# Changes to an antibody Fv modelled against an antibiotic biosynthesis monooxygenase

Target, an antibiotic biosynthesis monooxygenase from the PVC group: MICVIATIEVAAGRRDELLALFRNLVPKVRAEDGCIEYAPLIDAPGGLAAQAPPNENSLVILEKWESLDALKAHLKTIHMAEYFEQAEQLRLSMELRILRPALE

Starting Fv: VH: EVQLVESGGGLVQPGGSLRLSCAASGFTGSYYVDHWVRQAPGKGLEWIGEILSPFDLINVHEKFKDRFTISVDKAKNSAYLQMNSLRAEDTAVYYCTRSFYDSDIIFALLVWGQGTLVTVSS VL: DIQLTQSPSSLSASVGDRVTITCRASESVELNGETYLQWYQQKPGKAPKLLIYAASNLLSGVPSRFSGSGSGTDFTLTISSLQPEDFATYYCQQQKTSITFGQGTKLEIK

Structure prediction before any mutation:
Amino acid sequence: MICVIATIEVAAGRRDELLALFRNLVPKVRAEDGCIEYAPLIDAPGGLAAQAPPNENSLVILEKWESLDALKAHLKTIHMAEYFEQAEQLRLSMELRILRPALE
Amino acid sequence: EVQLVESGGGLVQPGGSLRLSCAASGFTGSYYVDHWVRQAPGKGLEWIGEILSPFDLINVHEKFKDRFTISVDKAKNSAYLQMNSLRAEDTAVYYCTRSFYDSDIIFALLVWGQGTLVTVSS
Amino acid sequence: DIQLTQSPSSLSASVGDRVTITCRASESVELNGETYLQWYQQKPGKAPKLLIYAASNLLSGVPSRFSGSGSGTDFTLTISSLQPEDFATYYCQQQKTSITFGQGTKLEIK
């Protein structure tokens, strides 16, 4: 099982446009073989001092895949390529963290 | 116009090393896959490996994994193939080719360089 | 790796002939409702050139005498009326997994 945290810096004021692209994308990703979880997330009002300041120009994608091969296949799908092209002018940067369980 | 140009081919002795370059120009998108493909004289096409941008996700075929590595220099719009411990059977024309989104053509090898010849002999 | 076997390995034909080349995959090249099979033409001393993508889609600028068909594991490239410029080697290619090519079909003038 592989976890992925993708952090996207979004062009100012354009996060809702990017979320609209994800509204169409998410069902296609969740239908892929080996997709356990695929969830776009934004900051919630947590009320905890340890919480980092909310960023209205940030979007986080929480992903879980059965294997690294499933993740690699996902990144090469037509719907992911289409999304990346459509999102090009909305996305300022992206950081991807590929993680595995530390306690098993 | 979009273009890929290979360079760095030449004559090398068995056991030697060689670095091939693939310079890209005219491309605009950030999602693409650069591939290395070789063809021995009179033989078919053989895939070596790839790198998927923007993730820098590298896949090298198991046949080459211990001797060949793929890298990019995004500032120079270039991909590289580092070949080590070369053998006579590595003699081939080496192509770089790029897959990218163009309407619905994403995983076809759409643009090819002209190829660069590598000859491994004593 | 998914193996691709082309048939025939070589073929002699005359201008105007209908030519059929087959590609058989060792397992399905379909993933997520998409078919990851392409056809290329290669002339001597030149890089391969894409003709057909996703089994049946003709690349813009490729003559309409070329067509592709098939699904799953069995695919066909057809040239409906062979022209002098069509004498070349043809390759099928898949990328459902690590890329593989068929061994090639050499089409020669008779």

The site was largely helical, with target Leu75, Ile78, Ala81 and Phe84 offering nonpolar surface among Lys72, Lys76, Glu82 and Glu85. All structures were computed, and every statement about binding came from a predicted score, not a measurement. Residues are numbered sequentially along each chain, and the parent sequence is the best design at the time of each step.

## Step 1

Histidine was put in place of heavy-chain Ser30, and tryptophan in place of both heavy-chain Phe55 and light-chain Glu34. Ser30 had grazed target Glu88 and Arg91, Phe55 had lain against Leu75, Phe84, Met94 and Leu96, and Glu34 against Ile78.

The variant scored below the parent sequence. Trp55 reached only target Leu75 and Phe84, while Trp34 took over Ile78 and heavy-chain Ile106 lost it. The bulky rings may have fitted poorly.

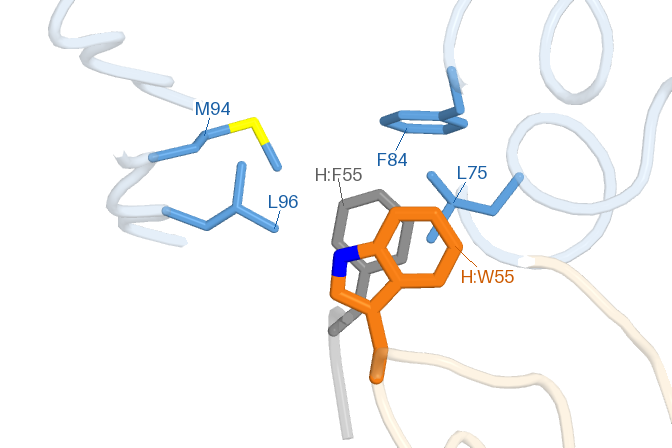
Tryptophan (orange) in place of heavy-chain Phe55 (gray), with target Leu75, Phe84, Met94 and Leu96 (blue). The close-ups each come from a single predicted structure, whose polar contacts are dashed; only those that persist from model to model count as bonds in the text.

## Step 2

Glutamine went in place of light-chain Tyr36, isoleucine in place of Thr97 and lysine in place of Ser98. Only Tyr36 had touched the target, lightly, at Lys76, Thr77 and Ile78.

The changes were predicted to strengthen binding and were kept. Ile97 rested against target Asp69, while Gln36 and Lys98 made no lasting contact. Heavy-chain Ser30 and Tyr31 gained backbone hydrogen bonds to target Glu85, suggesting that the whole Fv had settled differently.

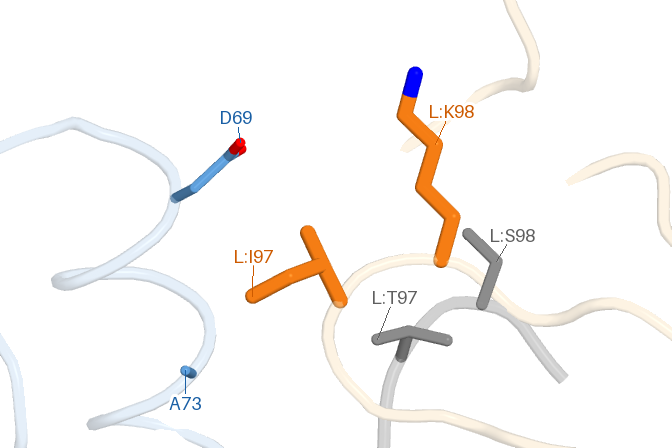
Isoleucine and lysine in place of light-chain Thr97 and Ser98, with target Asp69 and Ala73.

## Step 3

Asparagine was put in place of heavy-chain Pro54, which had no regular contact, and serine in place of Asn59, which had hydrogen-bonded to target Lys72.

The score was about level, and the parent sequence stayed. Asn54 brushed target Phe84 and Arg91, and the shorter Ser59 hardly reached Lys72. A new hydrogen bond from heavy-chain Ser30 to target Glu88 may have offset the loss.

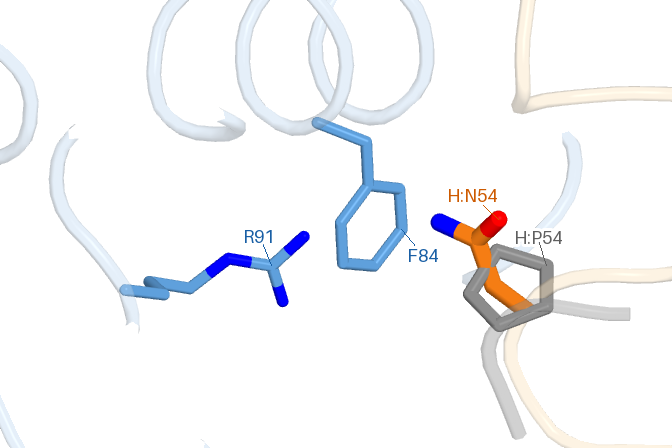
Asparagine in place of heavy-chain Pro54, with target Phe84 and Arg91.

## Step 4

Phenylalanine went in place of heavy-chain Tyr31, lysine in place of heavy-chain Glu50 and methionine in place of light-chain Ile97. Tyr31 had hydrogen-bonded to the target Leu75 backbone and to Glu85, and lain against Ala81 and Phe84. Glu50 had formed a salt bridge with target Lys76, and Ile97 had touched Asp69.

The combination was predicted to destabilize the complex greatly, and no reliable pose emerged. Placing a positive charge opposite target Lys76 was a plausible cause, as was removing the tyrosine hydroxyl.

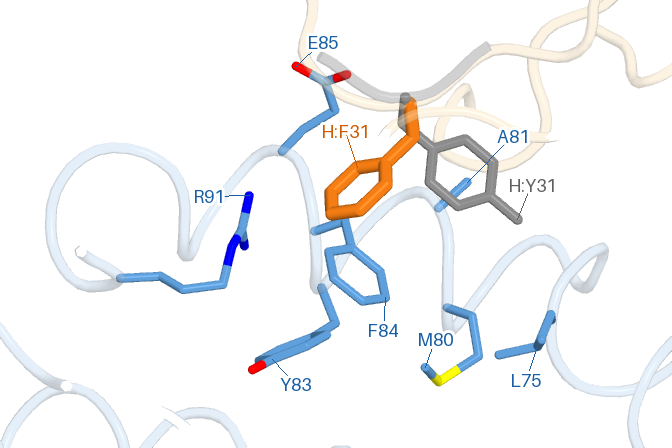
Phenylalanine in place of heavy-chain Tyr31, overlaid on the parent's pose, with target residues including Leu75, Ala81, Phe84 and Glu85.

## Step 5

Valine was put in place of heavy-chain Leu52, which had touched target Leu75. Asparagine went in place of heavy-chain Tyr101, which had contacted target Ala81 and hydrogen-bonded to Glu82.

Predicted binding was essentially unchanged, and neither change was kept. Val52 met target Lys76 and Asn101 met Ala81 and Glu85, while the light-chain Ile97 backbone bonded to Lys76. Gains and losses appeared to balance.

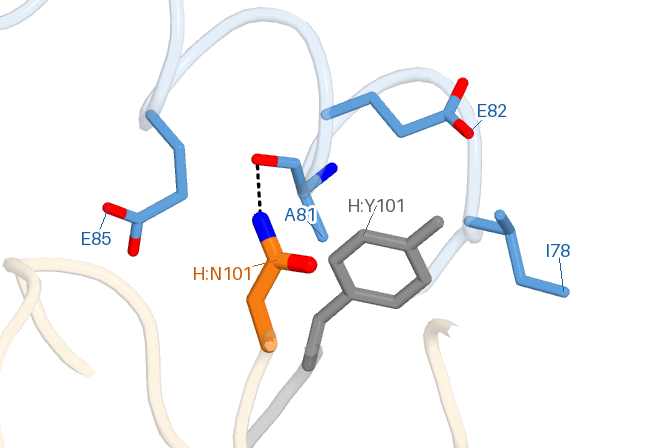
Asparagine in place of heavy-chain Tyr101, with target Ile78, Ala81, Glu82 and Glu85.

## Step 6

Isoleucine went in place of heavy-chain Val33, which had no stable contact, and methionine in place of Ile106, which had touched target Ile78.

This variant scored above the parent sequence and replaced it. Ile33 reached target Lys76, and Met106 spanned Ile78 and Ala81. The longer nonpolar side chains probably filled gaps, although their contributions were not separated.

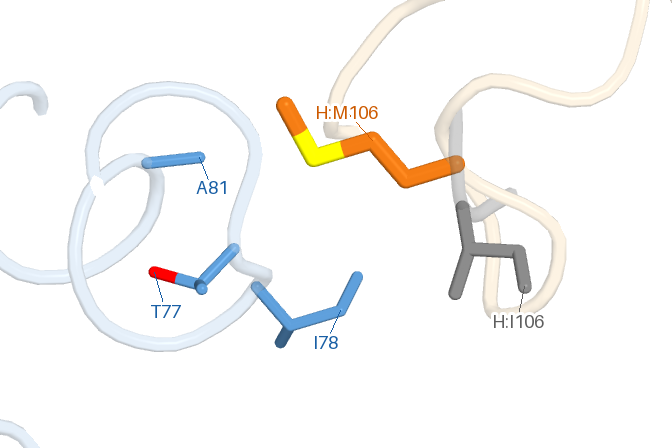
Methionine in place of heavy-chain Ile106, with target Thr77, Ile78 and Ala81.

## Step 7

Aspartate was put in place of both heavy-chain Asn59 and light-chain Asn32. The former had hydrogen-bonded to target Lys72, and the latter had touched Glu32 and hydrogen-bonded to Asp33.

The pair was predicted to weaken binding. Asp59 formed a salt bridge with target Lys72, but Asp32 brought a negative charge close to target Glu32. That repulsion may have outweighed the new bridge.

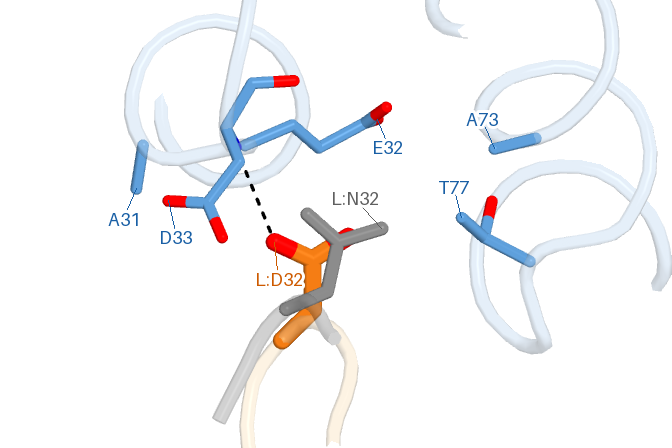
Aspartate in place of light-chain Asn32, with target residues including Glu32 and Asp33.

## Step 8

Histidine went in place of heavy-chain Gly29, which had grazed target Glu85. Tryptophan went in place of heavy-chain Tyr31, which had bonded to target Leu75 and Glu85 and touched Ala81 and Phe84.

The score fell below that of the parent sequence. Trp31 preserved those interactions and added target Lys76, and His29 remained marginal, so the contacts did not explain the decline.

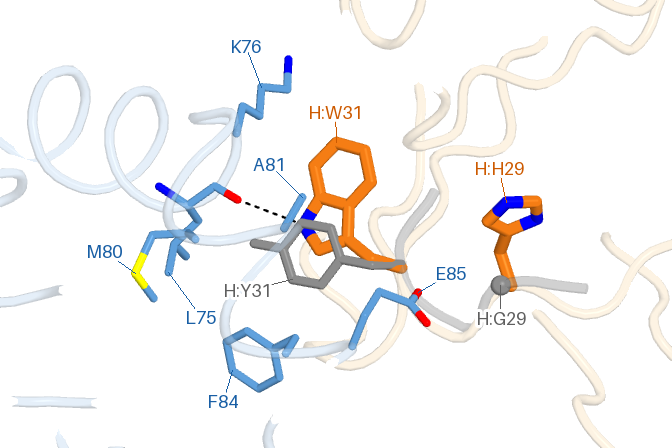
Tryptophan and histidine in place of heavy-chain Tyr31 and Gly29, with target residues including Leu75, Lys76, Phe84 and Glu85.

## Step 9

Threonine was put in place of heavy-chain Glu50, the partner of target Lys76. Leucine went in place of heavy-chain Phe55, which had covered target Leu75, Phe84, Met94 and Leu96.

The variant scored far below the parent sequence and could not be placed with confidence. As in step 4, the carboxylate facing Lys76 was gone, making the salt bridge a likely factor.

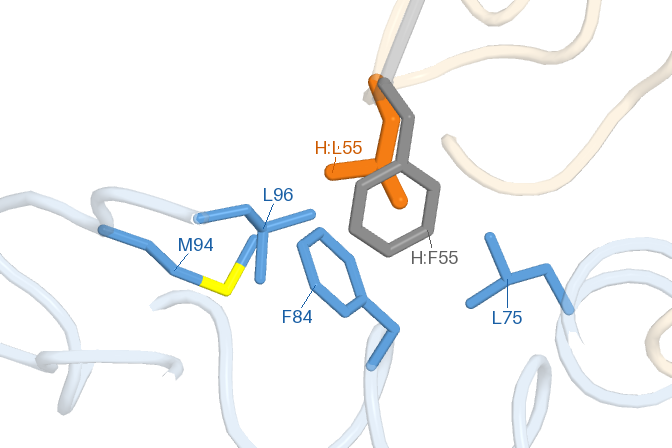
Leucine in place of heavy-chain Phe55, overlaid on the parent's pose, with target Leu75, Phe84, Met94 and Leu96.

## Step 10

Arginine went in place of heavy-chain Tyr31 and histidine in place of Phe55. Both original rings had contacted target Leu75 and Phe84.

Binding was predicted to weaken sharply. Arg31 formed salt bridges with target Glu82 and Glu85 but left Leu75 and Phe84. His55 bonded to the Leu75 backbone and touched Phe84, while heavy-chain Ile33 lost target Lys76. The polar gains apparently could not replace nonpolar cover.

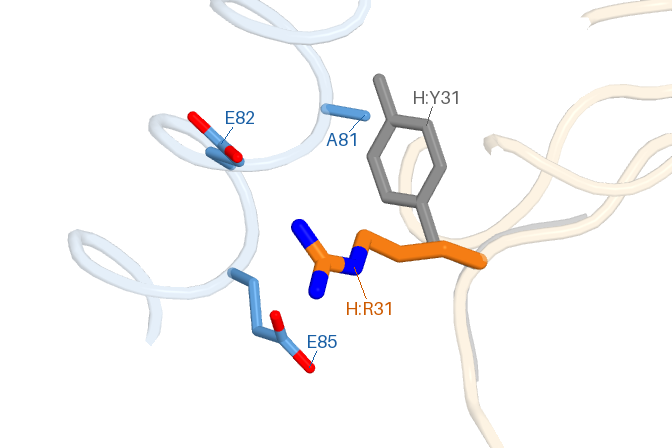
Arginine in place of heavy-chain Tyr31, with the parent overlaid on the new pose and target Ala81, Glu82 and Glu85.

## Step 11

Threonine was put in place of heavy-chain Glu50, and isoleucine in place of both Phe55 and Met106. These had contacted target Lys76, the patch around Leu75 and Phe84, and Ile78 and Ala81, respectively.

The changes were predicted to destabilize the complex severely, leaving the pose uncertain. Ile106 had been tolerated earlier, so suspicion fell again on the loss of Glu50, though Ile55 could have contributed.

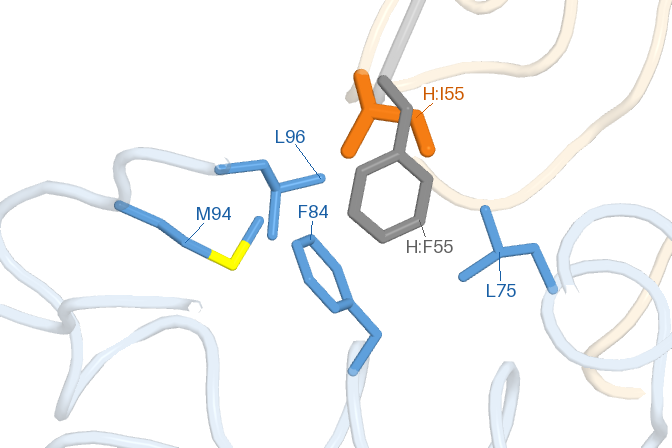
Isoleucine in place of heavy-chain Phe55, overlaid on the parent's pose, with target Leu75, Phe84, Met94 and Leu96.

## Step 12

Threonine went in place of heavy-chain Tyr31, glutamine in place of Met106 and leucine in place of Phe107. Tyr31 had reached from target Leu75 to Glu85, Met106 had touched Ile78 and Ala81, and Phe107 had touched Lys76 and Thr77.

The result scored below the parent sequence. Thr31 bonded to target Glu85 but missed Leu75 and Phe84, Gln106 disengaged, and Leu107 retained only Lys76. Reduced nonpolar packing was the likely cost.

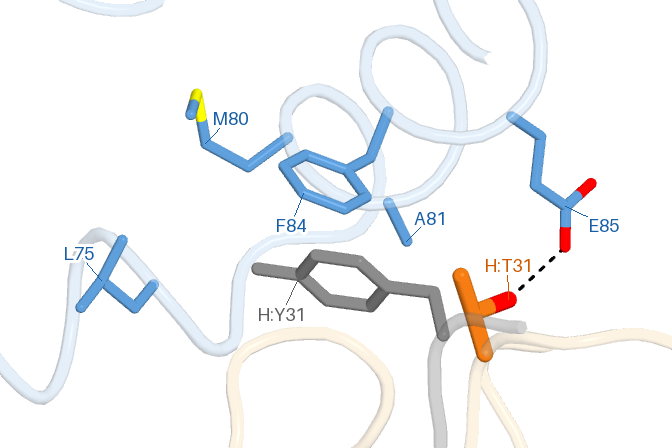
Threonine in place of heavy-chain Tyr31, with target Leu75, Met80, Ala81, Phe84 and Glu85.

## Step 13

Valine was put in place of both heavy-chain Leu52 and Phe55. Both had touched target Leu75, and Phe55 also Phe84, Met94 and Leu96.

The pair was predicted to stabilize the complex and was carried forward. Val52 met target Lys76, and Val55 retained just Leu75 and Phe84, so contact with Met94 and Leu96 seemed dispensable. Heavy-chain Leu57 gained target Leu75, and Ser30 gained Glu88. The smaller side chains may have let the loop sit closer.

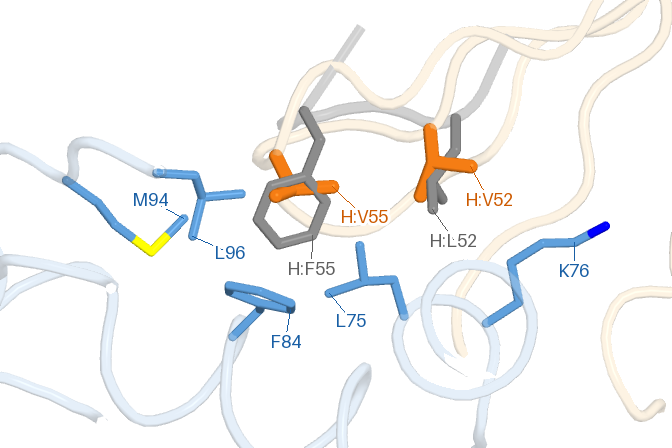
Valines in place of heavy-chain Leu52 and Phe55, with target Leu75, Lys76, Phe84, Met94 and Leu96.

## Step 14

Glutamate went in place of heavy-chain Gly29, which had grazed target Glu85, and lysine in place of Tyr101, which had lain against Ala81, Glu82 and Glu85.

The variant scored below the parent sequence. Lys101 kept the same neighbors without forming a salt bridge, and Glu29 hardly touched the target. The contacts offered no clear reason, though steps 8 and 14 both gave up a flexible glycine.

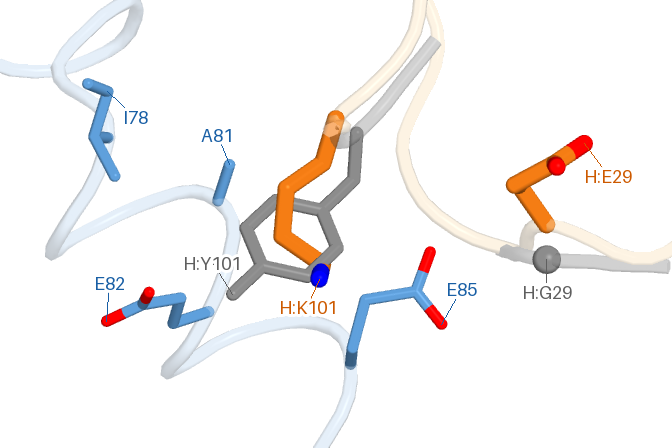
Lysine and glutamate in place of heavy-chain Tyr101 and Gly29, with target Ile78, Ala81, Glu82 and Glu85.

## Step 15

Glutamate was put in place of heavy-chain Pro54, which by now touched target Phe84, and lysine in place of Asp102, which had skimmed Ile78.

These changes were predicted to weaken binding. Glu54 kept target Phe84 and added a salt bridge with Arg91, while Lys102 had no regular contact. The contacts did not account for the drop.

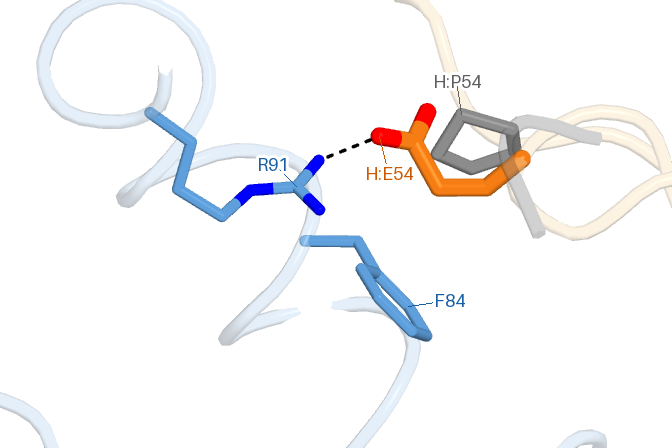
Glutamate in place of heavy-chain Pro54, with target Phe84 and Arg91.

## Final design and preferences of the site

The best design came from step 13 and scored far above the start, with a confidently modelled interface. It carried heavy-chain Ile33, Val52, Val55 and Met106, and light-chain Gln36, Ile97 and Lys98.

Final Fv: VH: EVQLVESGGGLVQPGGSLRLSCAASGFTGSYYIDHWVRQAPGKGLEWIGEIVSPVDLINVHEKFKDRFTISVDKAKNSAYLQMNSLRAEDTAVYYCTRSFYDSDIMFALLVWGQGTLVTVSS VL: DIQLTQSPSSLSASVGDRVTITCRASESVELNGETQLQWYQQKPGKAPKLLIYAASNLLSGVPSRFSGSGSGTDFTLTISSLQPEDFATYYCQQQKIKITFGQGTKLEIK

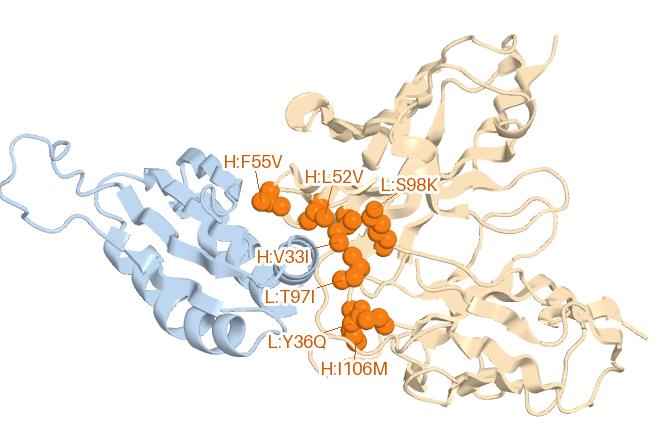
The final complex, with the target pale blue, the Fv pale orange and side chains that differ from the start as orange spheres.

The predictions favored surrounding target Lys76 with heavy-chain Glu50 for its charge and nonpolar Ile33, Val52 and Phe107 for packing. At target Leu75 and Phe84 they favored heavy-chain Tyr31, which combined a ring with a hydrogen-bond donor, and compact Val55 alongside Val52. Nonpolar side chains were also favored at heavy-chain 106, though Met106 was not a steady contact in the final model, and at light-chain 97. Neutral light-chain Asn32 suited the target's acidic Glu32 and Asp33.

The predictions disfavored removing heavy-chain Glu50, replacing Tyr31 or Gly29, and trading nonpolar cover for charge. Every variant that added a salt bridge scored below its parent. Because changes were always made in groups, these preferences remain inferences.